# A nanobody against an HTH luxR-type domain-containing protein

Target, an HTH luxR-type domain-containing protein from Streptosporangiaceae: MTREDAVLAEPAVLSIPKLTEPAEYKMTPREMAVLTLLDEGLTAYAISRRLGIKEATVIKHKENIYRKLAVHDRVTALRKARHLGLLPPFTHENDAPRGPSTPVG

Starting nanobody, numbered sequentially rather than by an antibody scheme: EVQLVESGGGLVQAGGSLGLSCSASGLTFRDAYNGWYRQAPGKQREFVARIAFDDVTKYADTVKGRFTISRDNAKNTVYLQMNSLKPEDTAVYYCSSYLPGGTEYWGQGTLVTVSS

Computed backbone of the complex, before any changes:
């Protein structure tokens, strides 16, 4: 819709596609925390202990994440989240950061 | 314009402690993944620690139990407290910030030297 989106959508190094349904990919901070811990391999129980919330609440956050990403399992959820740039490309095997030369003013 | 500035590096004896900080302008650390990386001479840059949403943290195995990452959202500052330092911790330490959506920012680094 706006000219701003067209300009910002095309950074050469870390291009994130414009989403036709941005609200469906807009995660709450708690959902982002759950997503991050799923990427680290934690079970719902382990996540609940880590965040100090009930396991049932973690499961609800997982369901919301899966719904927003239009997926049905953890592997697909993490793959799509990384494709969309919701998860950083670091901390895994062979993922030394690609520290791009980001201009600073 | 985004700028990340590390501070707190220096020379310390093995077994000692040192605190690093990273201040940002042009972005809000609350809404980002914020991390510390380090690069020793002749080696690849490696992950040290990260603090994410709801202060969820992660540490490299080599620093777990000795280093603590934290964030002060009011000061827009991320910290790395380094305890029980070893000579192999000697490196340039870099602050990073990754915004969901794919944009990543880096500081210029601060040198930490741990003498035996």
């Amino acid at each position: 819709m706006t000219r701003e989106d067209a300009v910002l959508a095309e950074p050469a190094v870390l291009s994130i596609p414009k989403l036709t349904e941005p609200a469906e990919y807009k995660m709450t901070p708690r959902e982002m925390a759950v997503l991050t811990l799923l990427d680290e391999g934690l079970t719902a129980y382990a996540i609940s202990r880590r965040l100090g919330i009930k396991e049932a609440t973690v499961i609800k956050h997982k369901e919301n994440i899966y719904r927003k990403l239009a997926v049905h399992d953890r592997v697909t959820a993490l793959r799509k989240a990384r494709h969309l740039g919701l998860l950083p490309p670091f901390t895994h095997e062979n993922d030394a950061p690609r520290g791009p030369s980001t201009p600073v003013g | 314009e985004v700028q990340l500035v590390e501070s707190g590096g220096g020379l310390v004896q093995a077994g000692g402690s040192l605190g690093l900080s990273c201040s940002a302008s042009g972005l809000t650390f609350r809404d980002a993944y914020n991390g510390w990386y380090r690069q020793a001479p002749g080696k690849q840059r490696e992950f040290v620690a990260r603090i994410a949403f709801d202060d969820v943290t992660k540490y490299a195995d080599t620093v777990k139990g000795r280093f603590t990452i934290s964030r002060d959202n009011a000061k827009n500052t991320v910290y790395l407290q380094m305890n029980s330092l070893k000579p192999e911790d000697t490196a340039v330490y870099y602050c990073s910030s990754y915004l969901p959506g794919g944009t990543e920012y880096w500081g210029q680094g601060t040198l930490v030297t741990v003498s035996s």

All structures and changes in binding described here are computed predictions, not measurements.

## The CDR2 and CDR3 loops

The binder's F53, in CDR2, rests against M32 and A33 on a target helix. What happens with F53->S? The modelled interface deteriorates sharply relative to the starting design, our baseline. No reliable pose emerges, probably because a small, polar serine cannot cover the nonpolar surface beneath the ring.

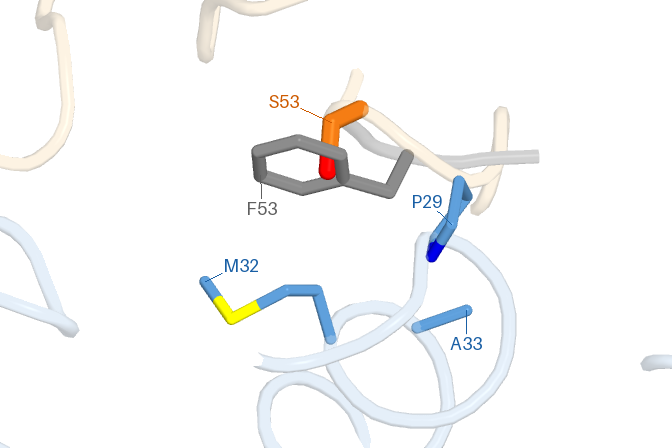
F53->S is overlaid on the baseline's pose near P29, M32 and A33, with the old side chain gray, the new one orange and target residues blue. The close-ups each come from a single predicted structure, whose polar contacts are dashed; a bond that most other predictions lack is treated as absent in the text.

In CDR3, L99 only grazes the target's G85. How does L99->R fare? It is predicted to stabilize the complex, and this variant becomes the baseline. The arginine makes no lasting contact with the target, and binder Y98 stops packing against target L87, so the contacts do not explain the gain.

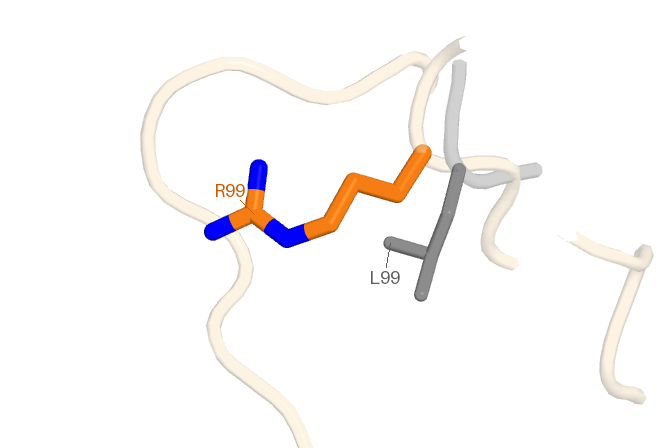
L99->R is shown with no target residue near enough to draw.

T57, in CDR2, forms a hydrogen bond through its backbone to the target's R50. Does T57->V make a difference? The modelled interface is essentially unchanged, and the baseline keeps threonine. Valine preserves the bond, as one might expect when a side chain of similar shape is swapped in and the main chain does the work.

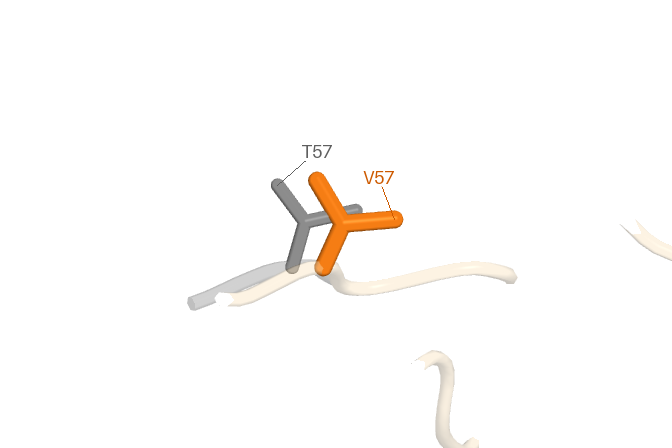
T57->V appears without target residues, as none lies close enough.

## Facing the target's G85–P89 loop and neighboring helix

The binder's Y98, in CDR3, hydrogen-bonds to the backbone of target G85 and lies against P88 and P89. What does Y98->L do? This replacement is predicted to destabilize the complex severely, and the variant has no dependable pose. Leucine is hydrophobic, but it lacks both a hydroxyl and the flat aromatic face that suits proline rings. Either loss could matter.

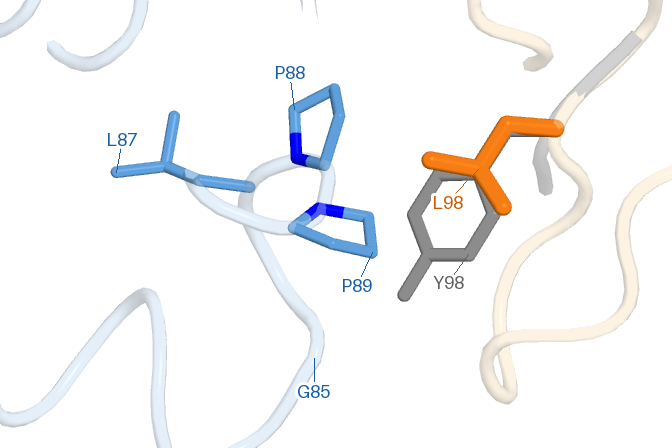
Y98->L is placed on the baseline's pose beside target G85, L87, P88 and P89.

D31, in CDR1, just brushes the target's P29. What if D31->V accompanies Y98->L, which removes the tyrosine contacting G85, P88 and P89? Again the modelled interface deteriorates greatly, with no convincing pose. Since Y98->L does this alone, we learn only that D31->V does not rescue it.

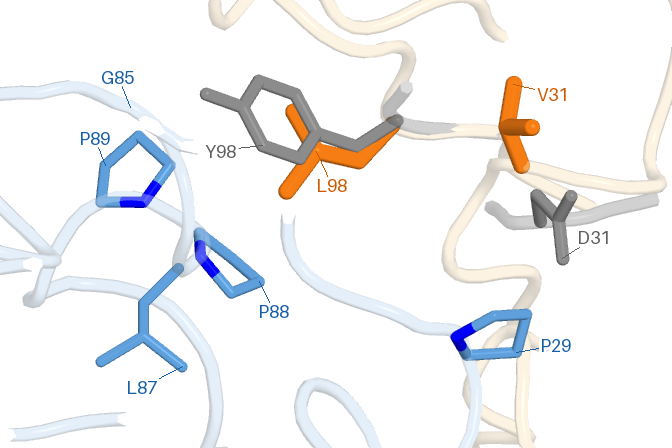
D31->V and Y98->L are overlaid on the baseline's pose with target P29, G85 and L87–P89.

Y33, in CDR1, hydrogen-bonds to target T36 and the backbone of L86, while packing against T36, L87 and P88. G101, in CDR3, shares a backbone-to-backbone hydrogen bond with target G85. How do Y33->W and G101->P work together? The pair is predicted to destabilize the complex strongly, leaving its arrangement uncertain. Tryptophan is bulkier and lacks tyrosine's hydroxyl, while proline restricts the backbone and has no amide hydrogen to donate. Both are plausible causes, and this variant cannot separate them.

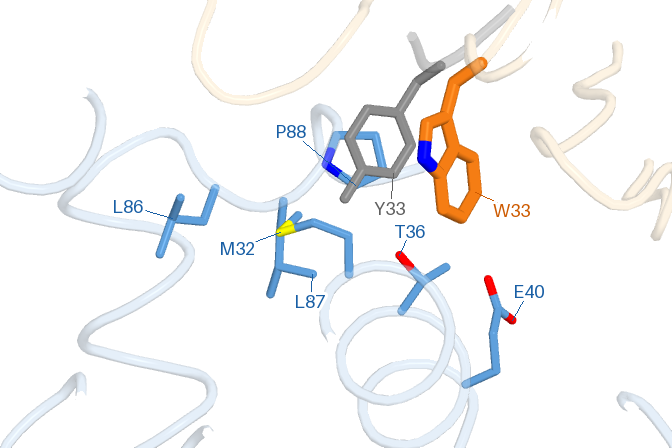
Y33->W is shown among target M32, T36, E40, L86, L87 and P88.

The binder has an R50 of its own, in CDR2, which forms salt bridges with the target's E40 and E93. What follows from R50->Y? A steep deterioration of the modelled interface, which no longer has a trustworthy pose. Tyrosine is uncharged, so the likely cause is the loss of a positive partner for these glutamates.

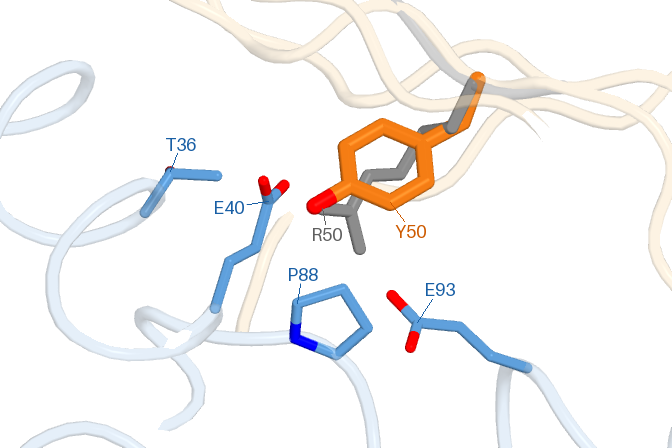
Binder R50->Y is laid onto the baseline's pose near target T36, E40, P88 and E93.

Return to binder Y33, which spans the target's helix at T36 and its loop at L86–P88. What is the effect of Y33->V alone? The complex is predicted to be far less stable, and no pose can be assigned with confidence. Valine is probably too short to bridge those surfaces, and its side chain cannot form hydrogen bonds.

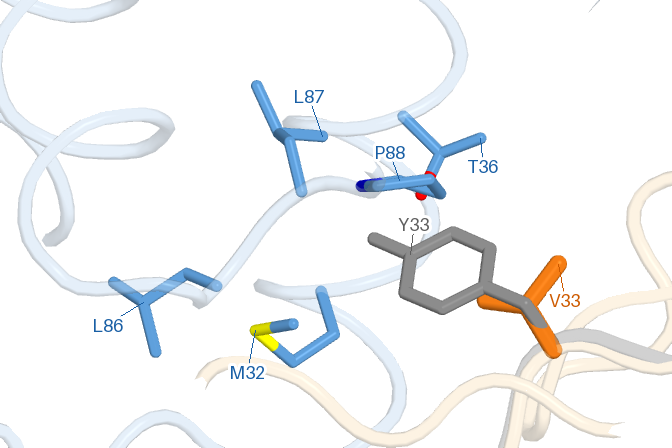
Y33->V is overlaid on the baseline's pose beside target M32, T36 and L86–P88.

In the current baseline, binder F53 covers target P29, M32 and A33. How does the complex respond to F53->G? The modelled interface deteriorates drastically. As with serine, there is no reliable pose, which suggests that this nonpolar patch needs a substantial side chain over it.

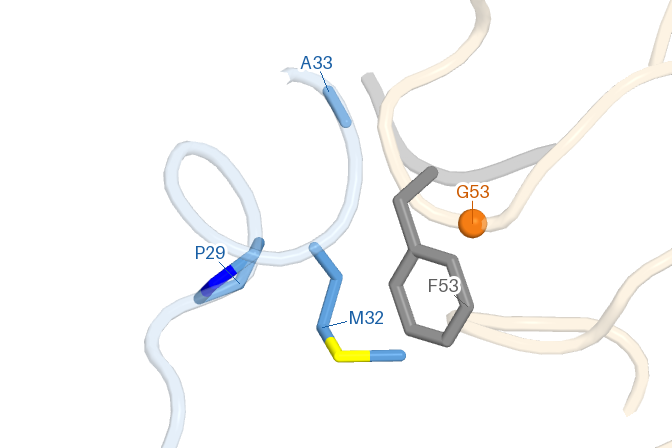
F53->G is set on the baseline's pose next to target P29, M32 and A33.

## The charged edges and the proline-rich loop

D54, in CDR2, packs against target R30 and A33 and forms a salt bridge with R30. E104, in CDR3, has no persistent target contact. What comes of D54->A with E104->T? The modelled interface improves, and both replacements enter the baseline.

A54 only skims R30 and A33, T104 makes no steady contact, and binder Y98 regains its packing against target L87. The salt bridge is therefore dispensable in this variant. Removing negative charge may help near the target's acidic residues, but the contacts offer no clear explanation, and neither replacement can take the credit alone.

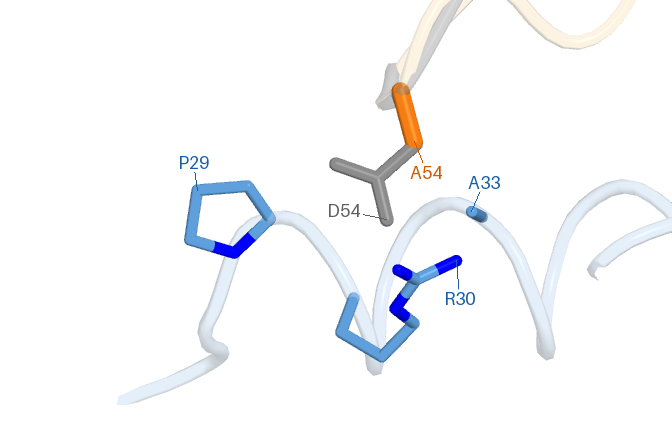
D54->A is shown beside target P29, R30 and A33.

Binder Y98 now lies against target G85, L87, P88 and P89, still hydrogen-bonded to the G85 backbone. Where does Y98->V lead? To a large predicted destabilization of the complex. Valine retains only a glancing contact with P89. Taken with the leucine result, this suggests that hydrophobicity is not enough, and that the loop calls for tyrosine's reach, ring or hydroxyl.

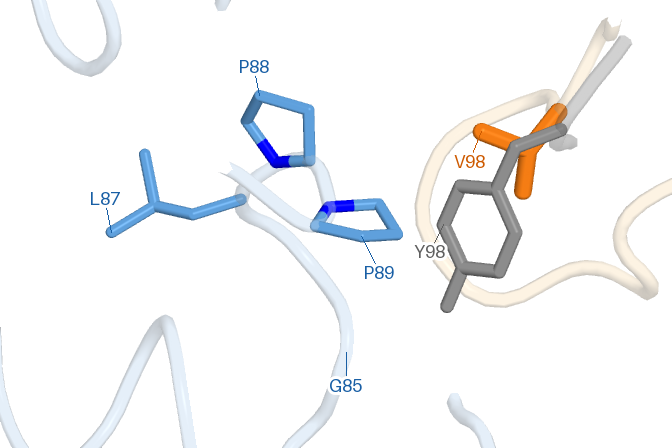
Y98->V faces target G85, L87, P88 and P89.

K58, in CDR2, leans against the target's E40. What does K58->Y bring? The modelled interface deteriorates substantially. The tyrosine packs against E40 and even hydrogen-bonds to it, but the pose shifts. Binder R50 loses its salt bridge to E40, and binder T57 loses its backbone bond to target R50. The new hydrogen bond apparently cannot repay those losses and the removal of a positive charge beside E40.

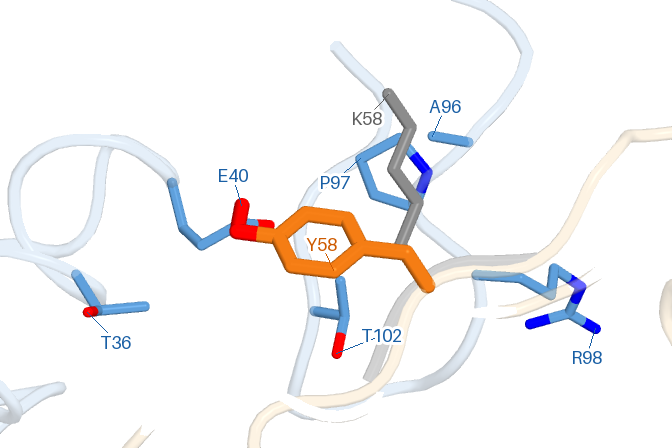
K58->Y is shown with the old binder laid onto the new pose, near target T36, E40, A96, P97, R98 and T102.

## Along the helix face and the CDR3 rim

Binder G101 meets target G85 through a hydrogen bond between their backbones. What changes with G101->L? The modelled interface holds about level, so glycine stays in the baseline. Leucine keeps the bond and adds packing against target L86, and binder P100 gains contact with target M32. As the pose shifts, however, binder Y33 loses its bond to L86 and its packing against L87. The gains and losses seem to cancel.

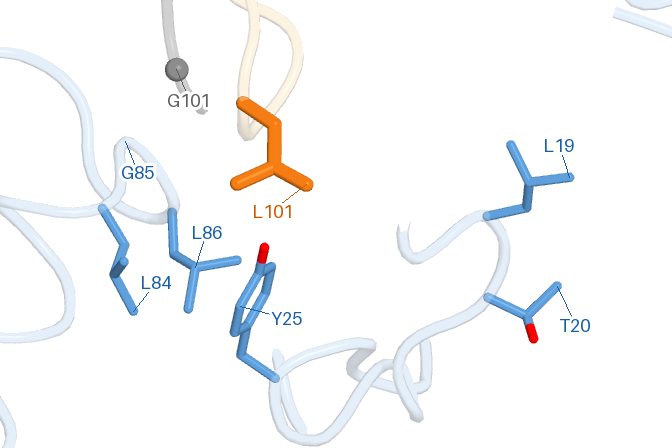
G101->L is drawn with target L19, T20, Y25, L84, G85 and L86.

Binder F53 continues to sit on target M32 and A33. How does F53->L compare? It is predicted to destabilize the complex considerably. The pose moves, and leucine reaches M32 but no longer packs against A33. With serine, glycine and leucine all faring poorly, the patch appears to favor the broad surface of an aromatic ring.

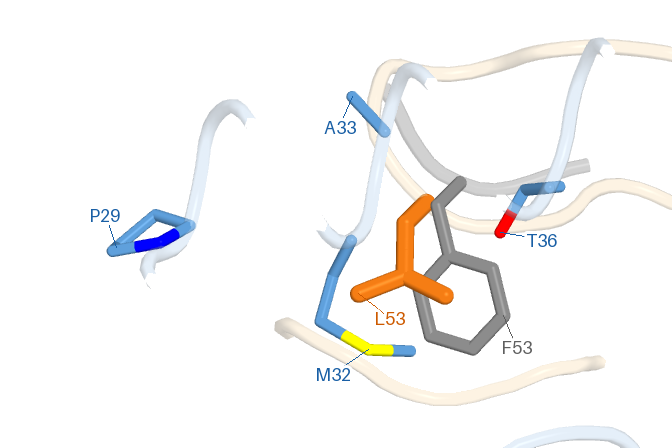
F53->L is shown against target P29, M32, A33 and T36.

V56, in CDR2, packs against L37 on the same target helix. What results from V56->P? The modelled interface deteriorates by a wide margin. Proline touches both A33 and L37, but the binder shifts and its Y98 stops packing against target G85. Proline's backbone constraints may distort CDR2, although the contacts alone hardly account for so large an effect.

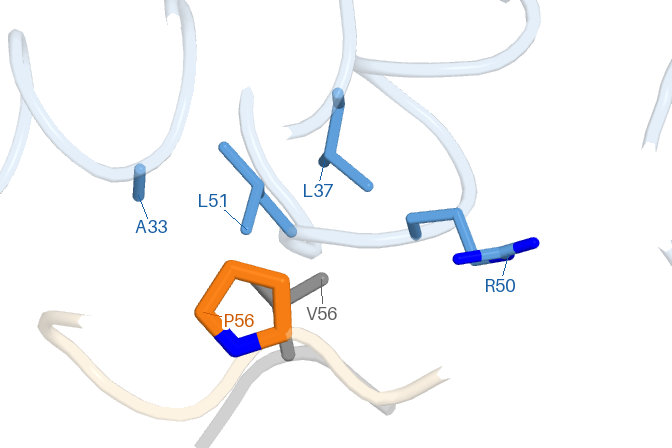
V56->P appears beside target A33, L37, R50 and L51.

In CDR3, P100 rests on target L86, while T103 has no regular target contact. What happens when P100->D is combined with T103->A? Together they are predicted to destabilize the complex heavily. D100 merely brushes G85, and A103 makes no steady contact. In the shifted pose, binder V56 gains target A33, while binder Y33 loses its bond to L86 and its packing against L87.

The G101->L variant tolerates those same Y33 losses, so they are unlikely to be the whole story. Putting a charge in place of a rigid, nonpolar proline beside L86 is a reasonable suspect, but a contribution from T103->A cannot be excluded.

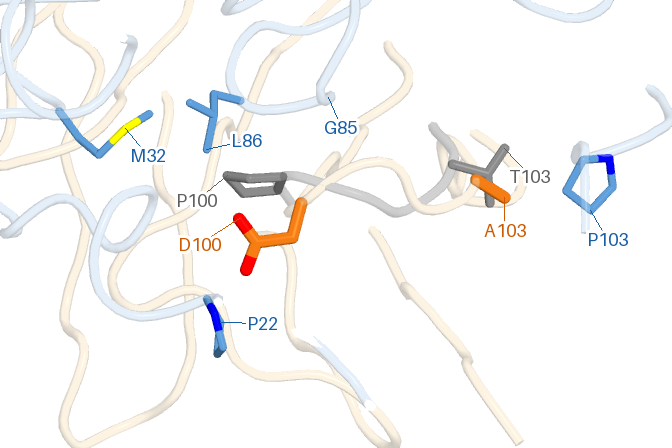
P100->D and T103->A are shown with target P22, M32, G85, L86 and P103.

The baseline's A54 makes only light contact with target R30 and A33. What does A54->E do here? The modelled interface improves, and the replacement is carried forward. Glutamate restores a salt bridge to R30 and packs against P29, R30 and A33. With a shift in pose, binder V56 gains target T36 and binder P100 leaves target L86. Glutamate's length probably lets it pair with the arginine while lying along the helix, though it is never compared directly with aspartate in the same background.

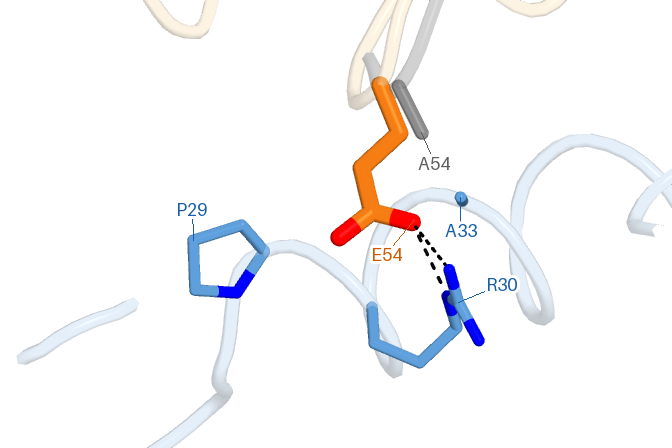
A54->E is shown next to target P29, R30 and A33.

Binder T104 now lightly touches the target's P89. How does T104->I turn out? The predicted stability of the complex is about the same, and threonine remains. The pose shifts and isoleucine packs against target P89 and F90, but this added contact at the rim seems to bring no net benefit.

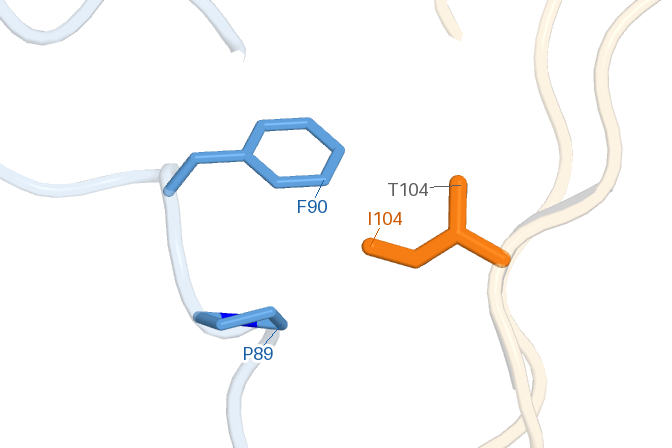
T104->I is shown near target P89 and F90, with the old binder laid onto the new pose.

## What the target asks of a binder

The best design carries L99->R, E104->T and D54->E, the last reached by way of alanine. Its interface is modelled with confidence and is greatly improved over the start.

Its sequence is: EVQLVESGGGLVQAGGSLGLSCSASGLTFRDAYNGWYRQAPGKQREFVARIAFEDVTKYADTVKGRFTISRDNAKNTVYLQMNSLKPEDTAVYYCSSYRPGGTTYWGQGTLVTVSS

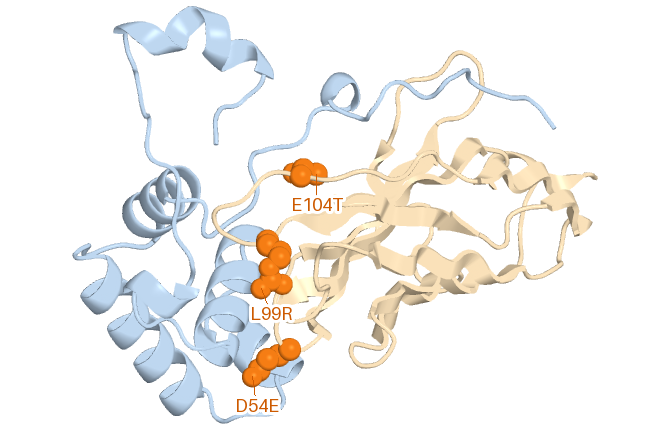
The whole final complex is shown with the target pale blue, the binder pale orange and the side chains that differ from the start as orange spheres.

The predictions favor aromatic residues at the center of the binder's interface: F53 over the target's P29, M32 and A33, Y33 between target T36 and L86–P88, and Y98 along target L87–P89 with a hydrogen bond to G85. Around them, they favor complementary charges, with binder R50 and K58 beside target E40 and binder E54 paired with target R30.

Binder positions 57 and 101 bond through their backbones and tolerate valine and leucine, respectively. R99 and T104 belong to variants with predicted gains, but no direct contact explains their value.

The predictions argue against shrinking the aromatic residues, putting tyrosine at binder position 50 or 58, or introducing proline at 56. They also favor keeping binder P100, though its replacement is only seen alongside another. Above all, they favor preserving the existing network, since a new contact can arrive with no gain, or with a loss elsewhere.